The target is the protein Nucleic acid binding OB-fold tRNA/helicase-type from Desulfatibacillum.

Target sequence: MEPEVWEKGCMESDRIRWCEDGRYVKACGRVIIIHTPPTKSGKRVMFITLEDARGLFDVTVFENVSKRCAKIVLSQTVLVVEGVVNRFGLRGVSILARNIRASRRAND

Starting nanobody, numbered sequentially along the chain: DVQLQASGGGSVQAGGSLRLSCVASQNIPFDYESGWYRQVPGSQRERVALIRLGRITYAGSVEGRFTISRDNAKNSIYLQMNNLKPEDSAVYYCRAVDEEIYWGQGTQVTVSS

This is the structural model for those sequences.
Amino acid sequence: MEPEVWEKGCMESDRIRWCEDGRYVKACGRVIIIHTPPTKSGKRVMFITLEDARGLFDVTVFENVSKRCAKIVLSQTVLVVEGVVNRFGLRGVSILARNIRASRRAND
Amino acid sequence: DVQLQASGGGSVQAGGSLRLSCVASQNIPFDYESGWYRQVPGSQRERVALIRLGRITYAGSVEGRFTISRDNAKNSIYLQMNNLKPEDSAVYYCRAVDEEIYWGQGTQVTVSS
Repeated sequence: MEPEVWEKGCMESDRIRWCEDGRYVKACGRVIIIHTPPTKSGKRVMFITLEDARGLFDVTVFENVSKRCAKIVLSQTVLVVEGVVNRFGLRGVSILARNIRASRRAND
Repeated sequence: DVQLQASGGGSVQAGGSLRLSCVASQNIPFDYESGWYRQVPGSQRERVALIRLGRITYAGSVEGRFTISRDNAKNSIYLQMNNLKPEDSAVYYCRAVDEEIYWGQGTQVTVSS
């Protein structure tokens, strides 16, 4: 019932967890955590944890995208993310964001 | 246009060693994520070794035998492979993630009994 409330065409977090590396996906979730740890290269990387009806999923936002979307990320409760699945470690999965926008349905 | 070039493969006897190299054509920071993968024909590519956010992890089948390292001055990562076994035979690929996912071309490793 709840999985498609915010945005049509989004893949749910429990499916994202099993996507192959490099797959382009669209996902929607409520912002839970945002952090920007320092990096050795000096490049800024923003990490966002989002929640949908199925659980949590992680998004990695490199500087070229974060420059465009930082205000949206910091001001909106529900985000729509499009990007490429990155698999790492044994079970690590993150979406490398290409675009982030506000969910039109949930941020009224 | 960033390219990754993997090299250093070859044929060795079981128990032998090889060192693979992966060089980037442009200065990309290997800081976020870089690693080595391998593939046997007919199987999915499997993760061998990974550096991500300064932490190193290995597949269980190679832990204690393989060592990944990085040399930022040479825009390179390496895989030192010791005590090689026939089941380590595969095409080895390097991978790096910055803003994009980059794959090297493969380098063949063949370990004979």

All structures and binding outcomes here are computational predictions, and none has been measured.

The first trial makes Arg52Tyr in the binder's CDR2, where the arginine rests against target Phe88. With this change, binding would probably be unaffected. Tyrosine meets the same ring, suggesting that one flat group can stand in for another. The starting nanobody remains the template, the best design so far, which is replaced only when a trial improves on it.

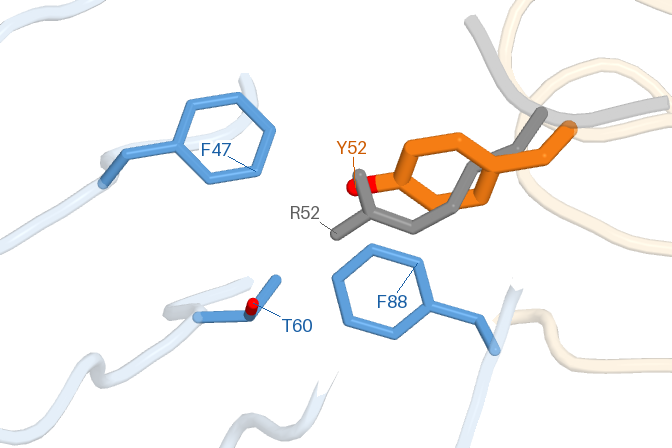
Arg52Tyr beside target Phe47, Thr60 and Phe88, with the old side chain gray, the new one orange and target residues blue. Each close-up shows one of several predicted models, with close polar atoms joined by dashes; a bond that most other predictions lack is treated as absent in the text.

Asp31Tyr alters a CDR1 residue that only grazes target Lys40 and Ser41. The predicted call is no difference. The tyrosine lies against Ser41, and the backbone of binder Glu99 gains a hydrogen bond to target Arg98, but these additions apparently count for little.

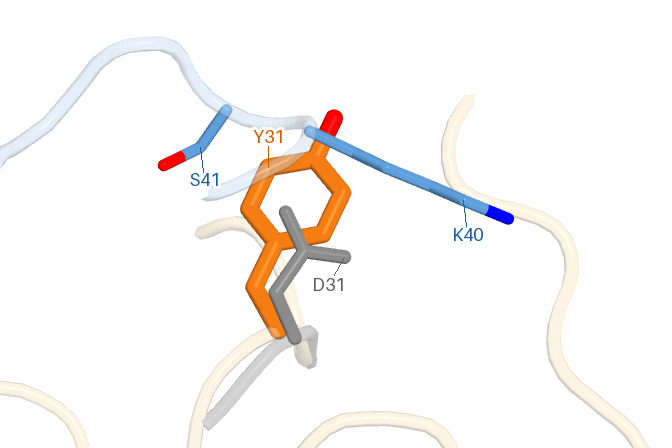
Asp31Tyr beside target Lys40 and Ser41.

Glu33Arg reverses the charge of a CDR1 residue that hydrogen-bonds to target Asn86. Compared with the template, it is predicted to reduce affinity sharply. The binder can no longer be placed reliably, so its contacts are unknown. A long cation may be unwelcome near target Arg87.

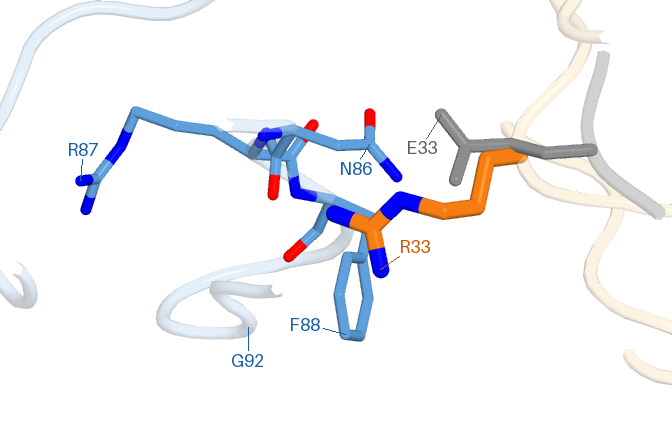
Glu33Arg laid onto the template's pose, with target Asn86, Arg87, Phe88 and Gly92.

In CDR3, Arg95Gln replaces a residue that forms a salt bridge with target Asp21 and a hydrogen bond with target Asn86. Binding would probably be compromised. Glutamine finds no lasting partner, and although binder Arg47 takes up Asp21, the bridge from binder Glu100 to target Arg98 is among the contacts lost. Arginine's reach and charge both seem useful here.

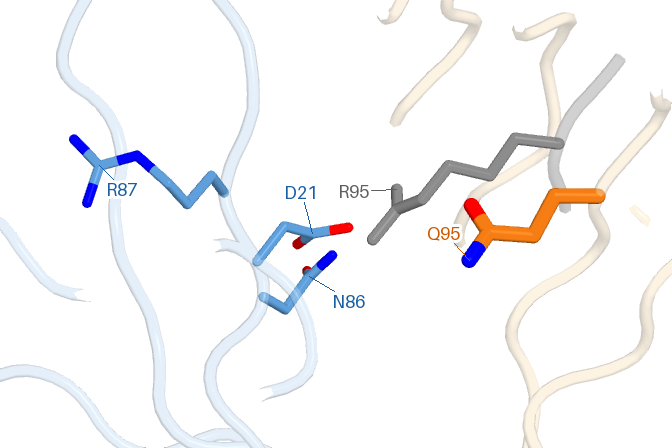
Arg95Gln with target Asp21, Asn86 and Arg87.

Glu33Leu removes the binder carboxylate that bonds to target Asn86. The computed call is no difference. Leucine leans on target Phe88 instead, and this nonpolar contact may offset the missing hydrogen bond.

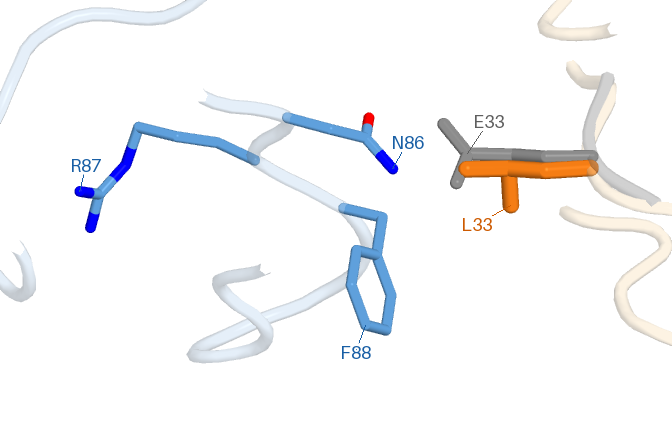
Glu33Leu with target Asn86, Arg87 and Phe88.

Leu50Asp puts a charge in place of a CDR2 leucine lying against target Phe88. Relative to the template, it is predicted to enhance affinity. Aspartate hydrogen-bonds to the backbone of target Gly89, which may hold that loop more precisely than a nonpolar contact nearby. Binder Tyr32 also reaches target Leu96 and replaces binder Arg95 as a partner of target Asn86. Asp50 is carried forward.

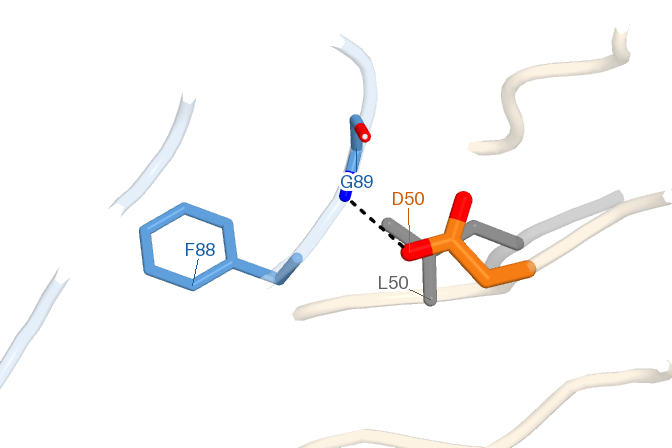
Leu50Asp with target Phe88 and Gly89.

Arg52Glu reverses a binder charge next to target Phe88. The predicted call is worse. Glutamate still touches the ring, but binder Tyr32 loses its new contacts as binder Arg95 returns to target Asn86. A carboxylate is probably a poorer partner for an aromatic ring, and it may also repel binder Asp50.

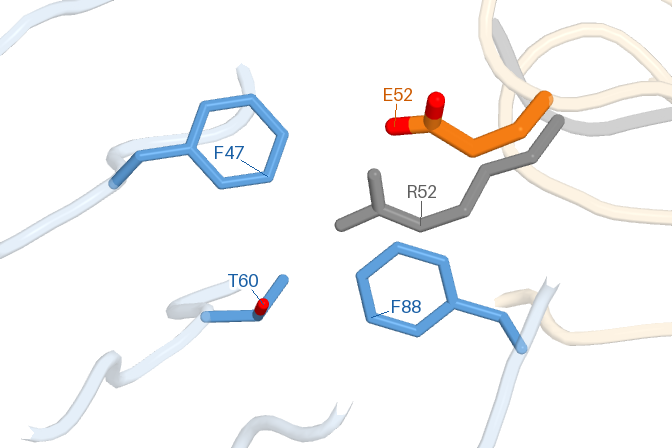
Arg52Glu with target Phe47, Thr60 and Phe88.

Arg52Tyr again replaces the arginine against target Phe88, now in a binder carrying Asp50. In this setting, binding would probably improve. Tyrosine keeps the Phe88 contact, binder Thr57 meets target Leu90, and binder Arg95 takes the bond to target Asn86 back from Tyr32. Since the same change was neutral earlier, its benefit appears to depend on Asp50, perhaps through the seating of the target loop. Tyr52 joins the template.

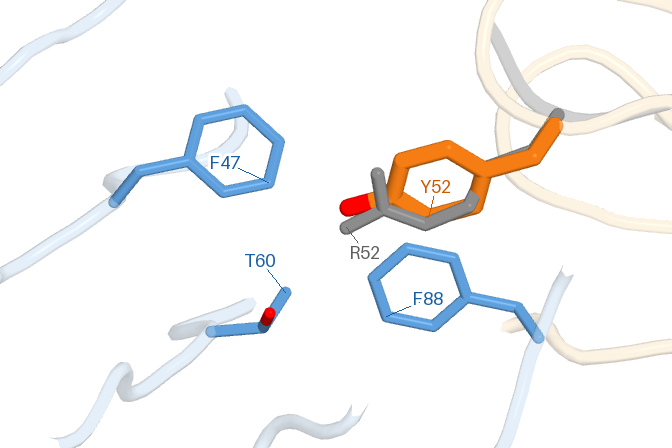
Arg52Tyr in the Asp50 template, with target Phe47, Thr60 and Phe88.

Val97Ala trims a CDR3 side chain nestled against target Phe62 and Leu96. Compared with the template, it is expected to reduce affinity. Alanine only brushes target Asn86 and Leu96, and is probably too small to cover this hydrophobic surface.

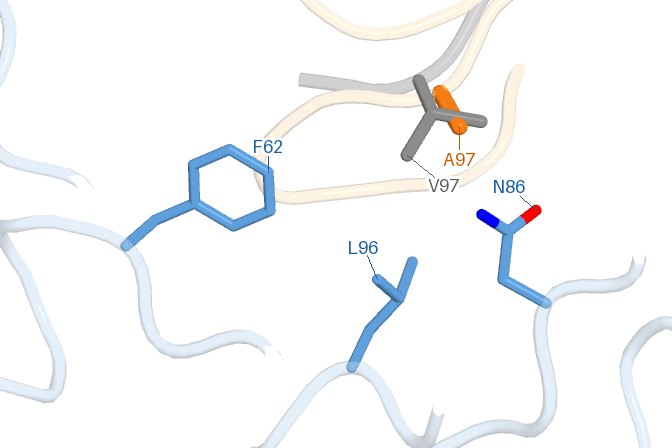
Val97Ala with target Phe62, Asn86 and Leu96.

Tyr32Leu replaces a CDR1 ring that contacts target Phe47, Thr60, Phe62 and Leu96 and hydrogen-bonds to Thr60. The modelled call is no difference. Leucine retains only the two phenylalanines, which suggests that covering them matters more than the hydrogen bond.

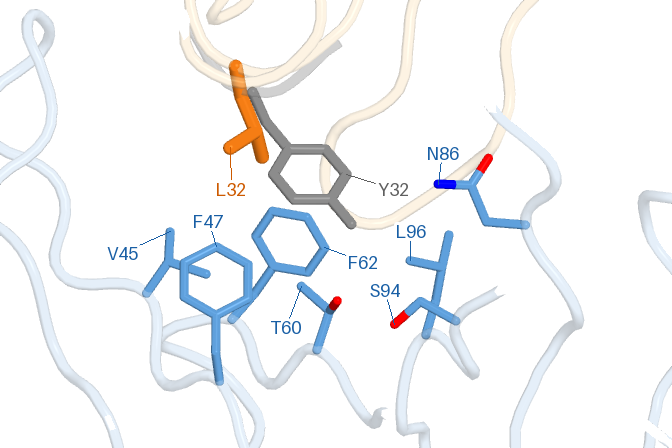
Tyr32Leu among target residues including Phe47, Thr60, Phe62 and Leu96.

Arg95Gly deletes the binder side chain that engages target Asp21 and Asn86. Binding would probably be severely compromised. No trustworthy arrangement of the complex emerges. Beyond removing the salt bridge, as glutamine does, glycine may loosen the base of CDR3.

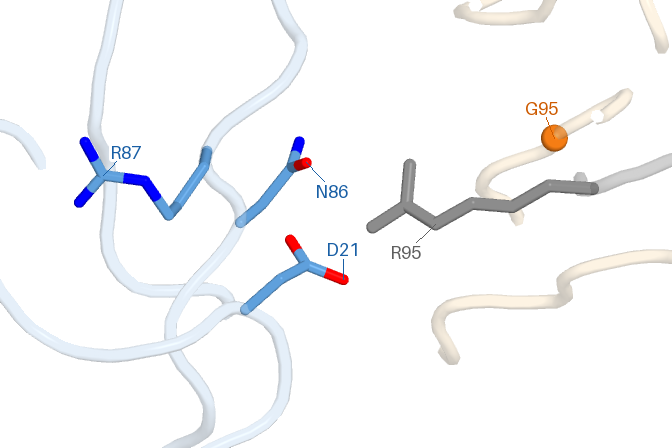
Arg95Gly with target Asp21, Asn86 and Arg87.

Asp98Ile replaces a CDR3 residue that forms a salt bridge with target Lys43. Against the template, it is predicted to preserve affinity. Isoleucine makes no persistent contact with the target, so this bridge appears dispensable, possibly because it is exposed to water.

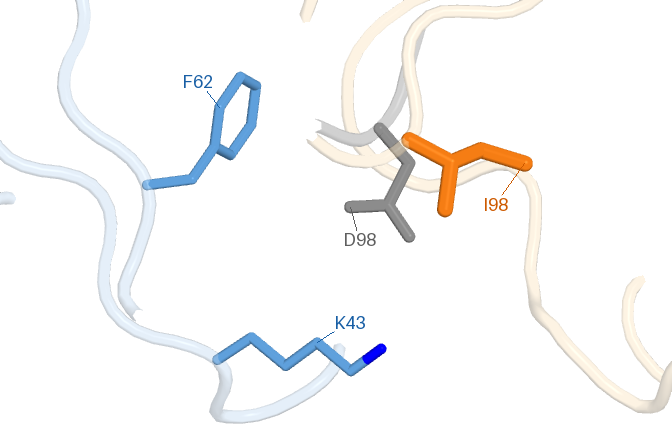
Asp98Ile with target Lys43 and Phe62.

Arg95Tyr+Glu100Asp alters two CDR3 residues, the first paired with target Asp21 and Asn86 and the second with target Arg98. The predicted call is far worse. The modelled complex is too uncertain to yield contacts. Losing Arg95 could be enough, given the other trials there, but the share of the shorter acid at position 100 is unknown.

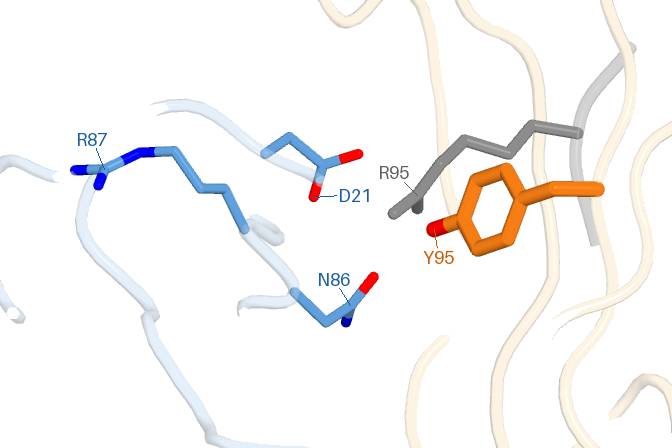
The Arg95Tyr change with target Asp21, Asn86 and Arg87.

Tyr32Phe+Asp98Phe changes both the binder ring on target Phe47, Thr60, Phe62 and Leu96 and the acid paired with target Lys43. With both made, binding would probably improve. Phe32 gives up the hydrogen bond and sits against target Val45, Phe47, Thr60 and Phe62, while Phe98 merely skims Phe62. A wholly nonpolar ring may suit this patch, though neither change is tested alone and neither can take the credit. Both are carried forward.

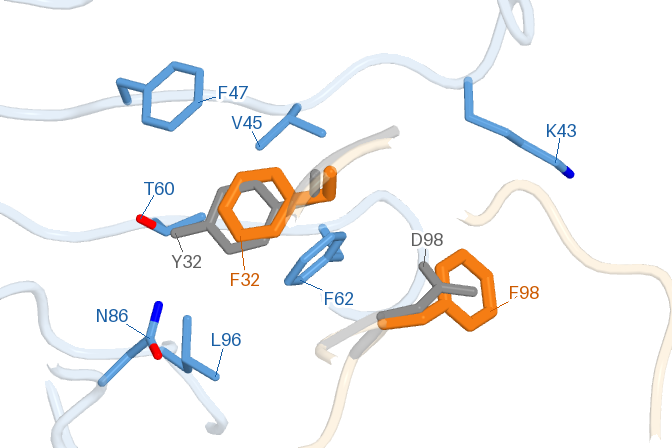
Tyr32Phe+Asp98Phe among target residues including Lys43, Val45, Phe47, Thr60 and Phe62.

Glu99Ser shortens a CDR3 residue lying along target Phe62 and Asn64. Compared with the new template, it is expected to preserve affinity. Serine still touches Phe62 and hydrogen-bonds to Asn64, so neither length nor charge seems essential here.

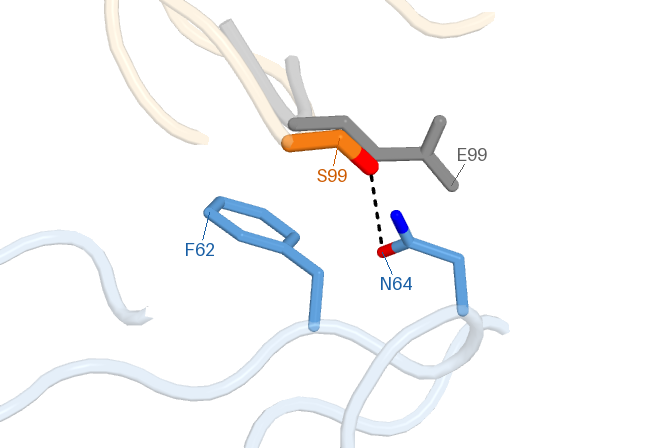
Glu99Ser with target Phe62 and Asn64.

Glu33Gln neutralizes the binder acid bonded to target Asn86. The computed call is no difference. Glutamine keeps that bond and adds one to the backbone of target Arg87, while binder Val97 and Ile101 leave target Leu96. Gains and losses may cancel, and the negative charge appears unnecessary.

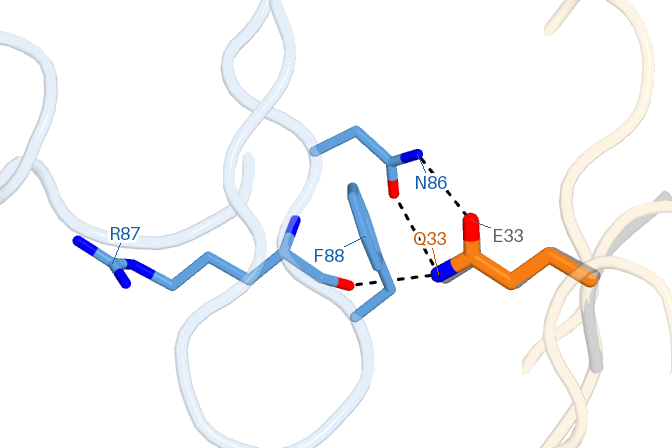
Glu33Gln with target Asn86, Arg87 and Phe88.

Phe32Tyr+Glu33Lys restores a hydroxyl to the binder ring on target Val45, Phe47, Thr60 and Phe62, and reverses the charge facing target Asn86. Binding would probably be greatly weakened. Tyrosine regains its bond to Thr60 but loses Val45, while lysine touches target Asn86 and Phe88 and bonds to the Arg87 backbone. These contacts do not explain so large a loss. The parallel with Glu33Arg suggests that positive charge is responsible, although lysine is not tested alone.

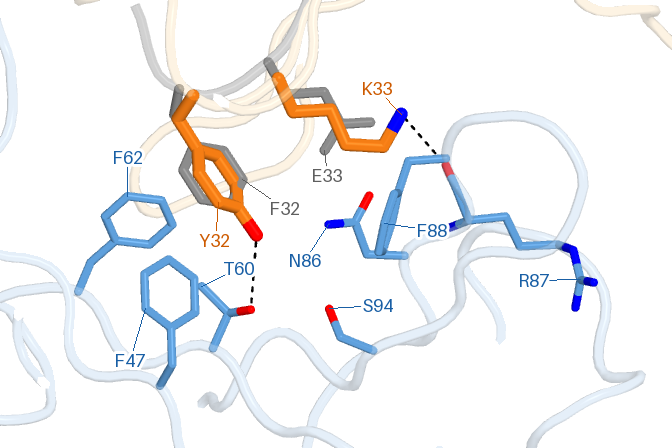
Phe32Tyr+Glu33Lys among target residues including Phe47, Thr60, Asn86, Arg87 and Phe88.

Tyr52Gly removes the CDR2 ring that rests on target Phe88. Relative to the template, it is predicted to reduce affinity. Glycine has no stable contact, binder Thr57 leaves target Gly89, and binder Ile101 leaves target Leu96. New CDR1 contacts with target Lys40 and Ser41 apparently cannot make up for uncovering Phe88.

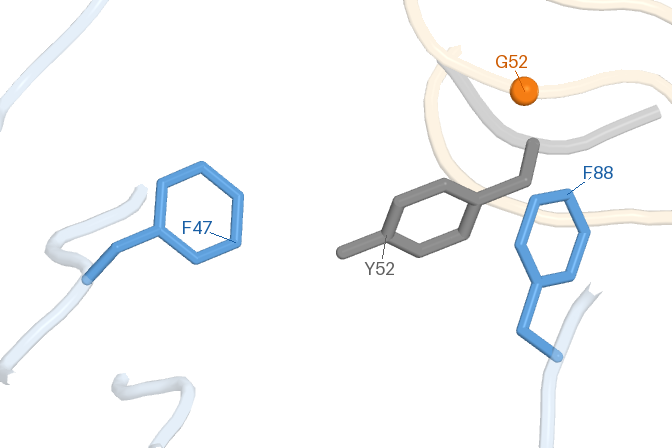
Tyr52Gly with target Phe47 and Phe88.

The best design overall is Tyr32Phe+Leu50Asp+Arg52Tyr+Asp98Phe. Its interface is modelled with confidence, and it is predicted to bind far better than the starting nanobody.

Final sequence: DVQLQASGGGSVQAGGSLRLSCVASQNIPFDFESGWYRQVPGSQRERVADIYLGRITYAGSVEGRFTISRDNAKNSIYLQMNNLKPEDSAVYYCRAVFEEIYWGQGTQVTVSS

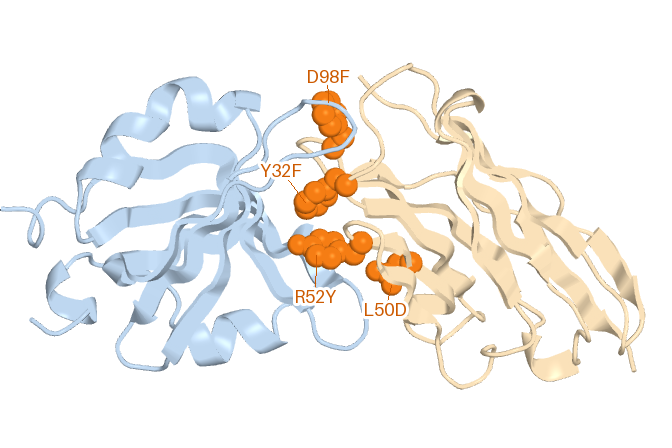
The whole final complex, with the target pale blue, the binder pale orange and side chains that differ from the start as orange spheres.

Against this target, the predictions favor a binder that keeps Arg95 to engage target Asp21 and Asn86, since every variant lacking it fares worse. Around target Phe88, Gly89 and Leu90, they favor binder Asp50 for a backbone hydrogen bond together with Tyr52 for ring contact, accompanied by binder Arg47 and Thr57. The target's hydrophobic surface at Phe47, Phe62 and Leu96 is best served by a sizeable nonpolar side chain at binder position 32 and by valine rather than alanine at 97. Phe32 is favored in combination with Phe98. Binder Glu100 bridges to target Arg98, although its separate worth is untested.

Binder positions 31, 98 and 99 appear tolerant of the changes tried, and position 33 accepts glutamate, glutamine or leucine. The predictions argue against a positive charge at 33, an acid or glycine at 52, a smaller side chain at 97, and the loss of arginine at 95.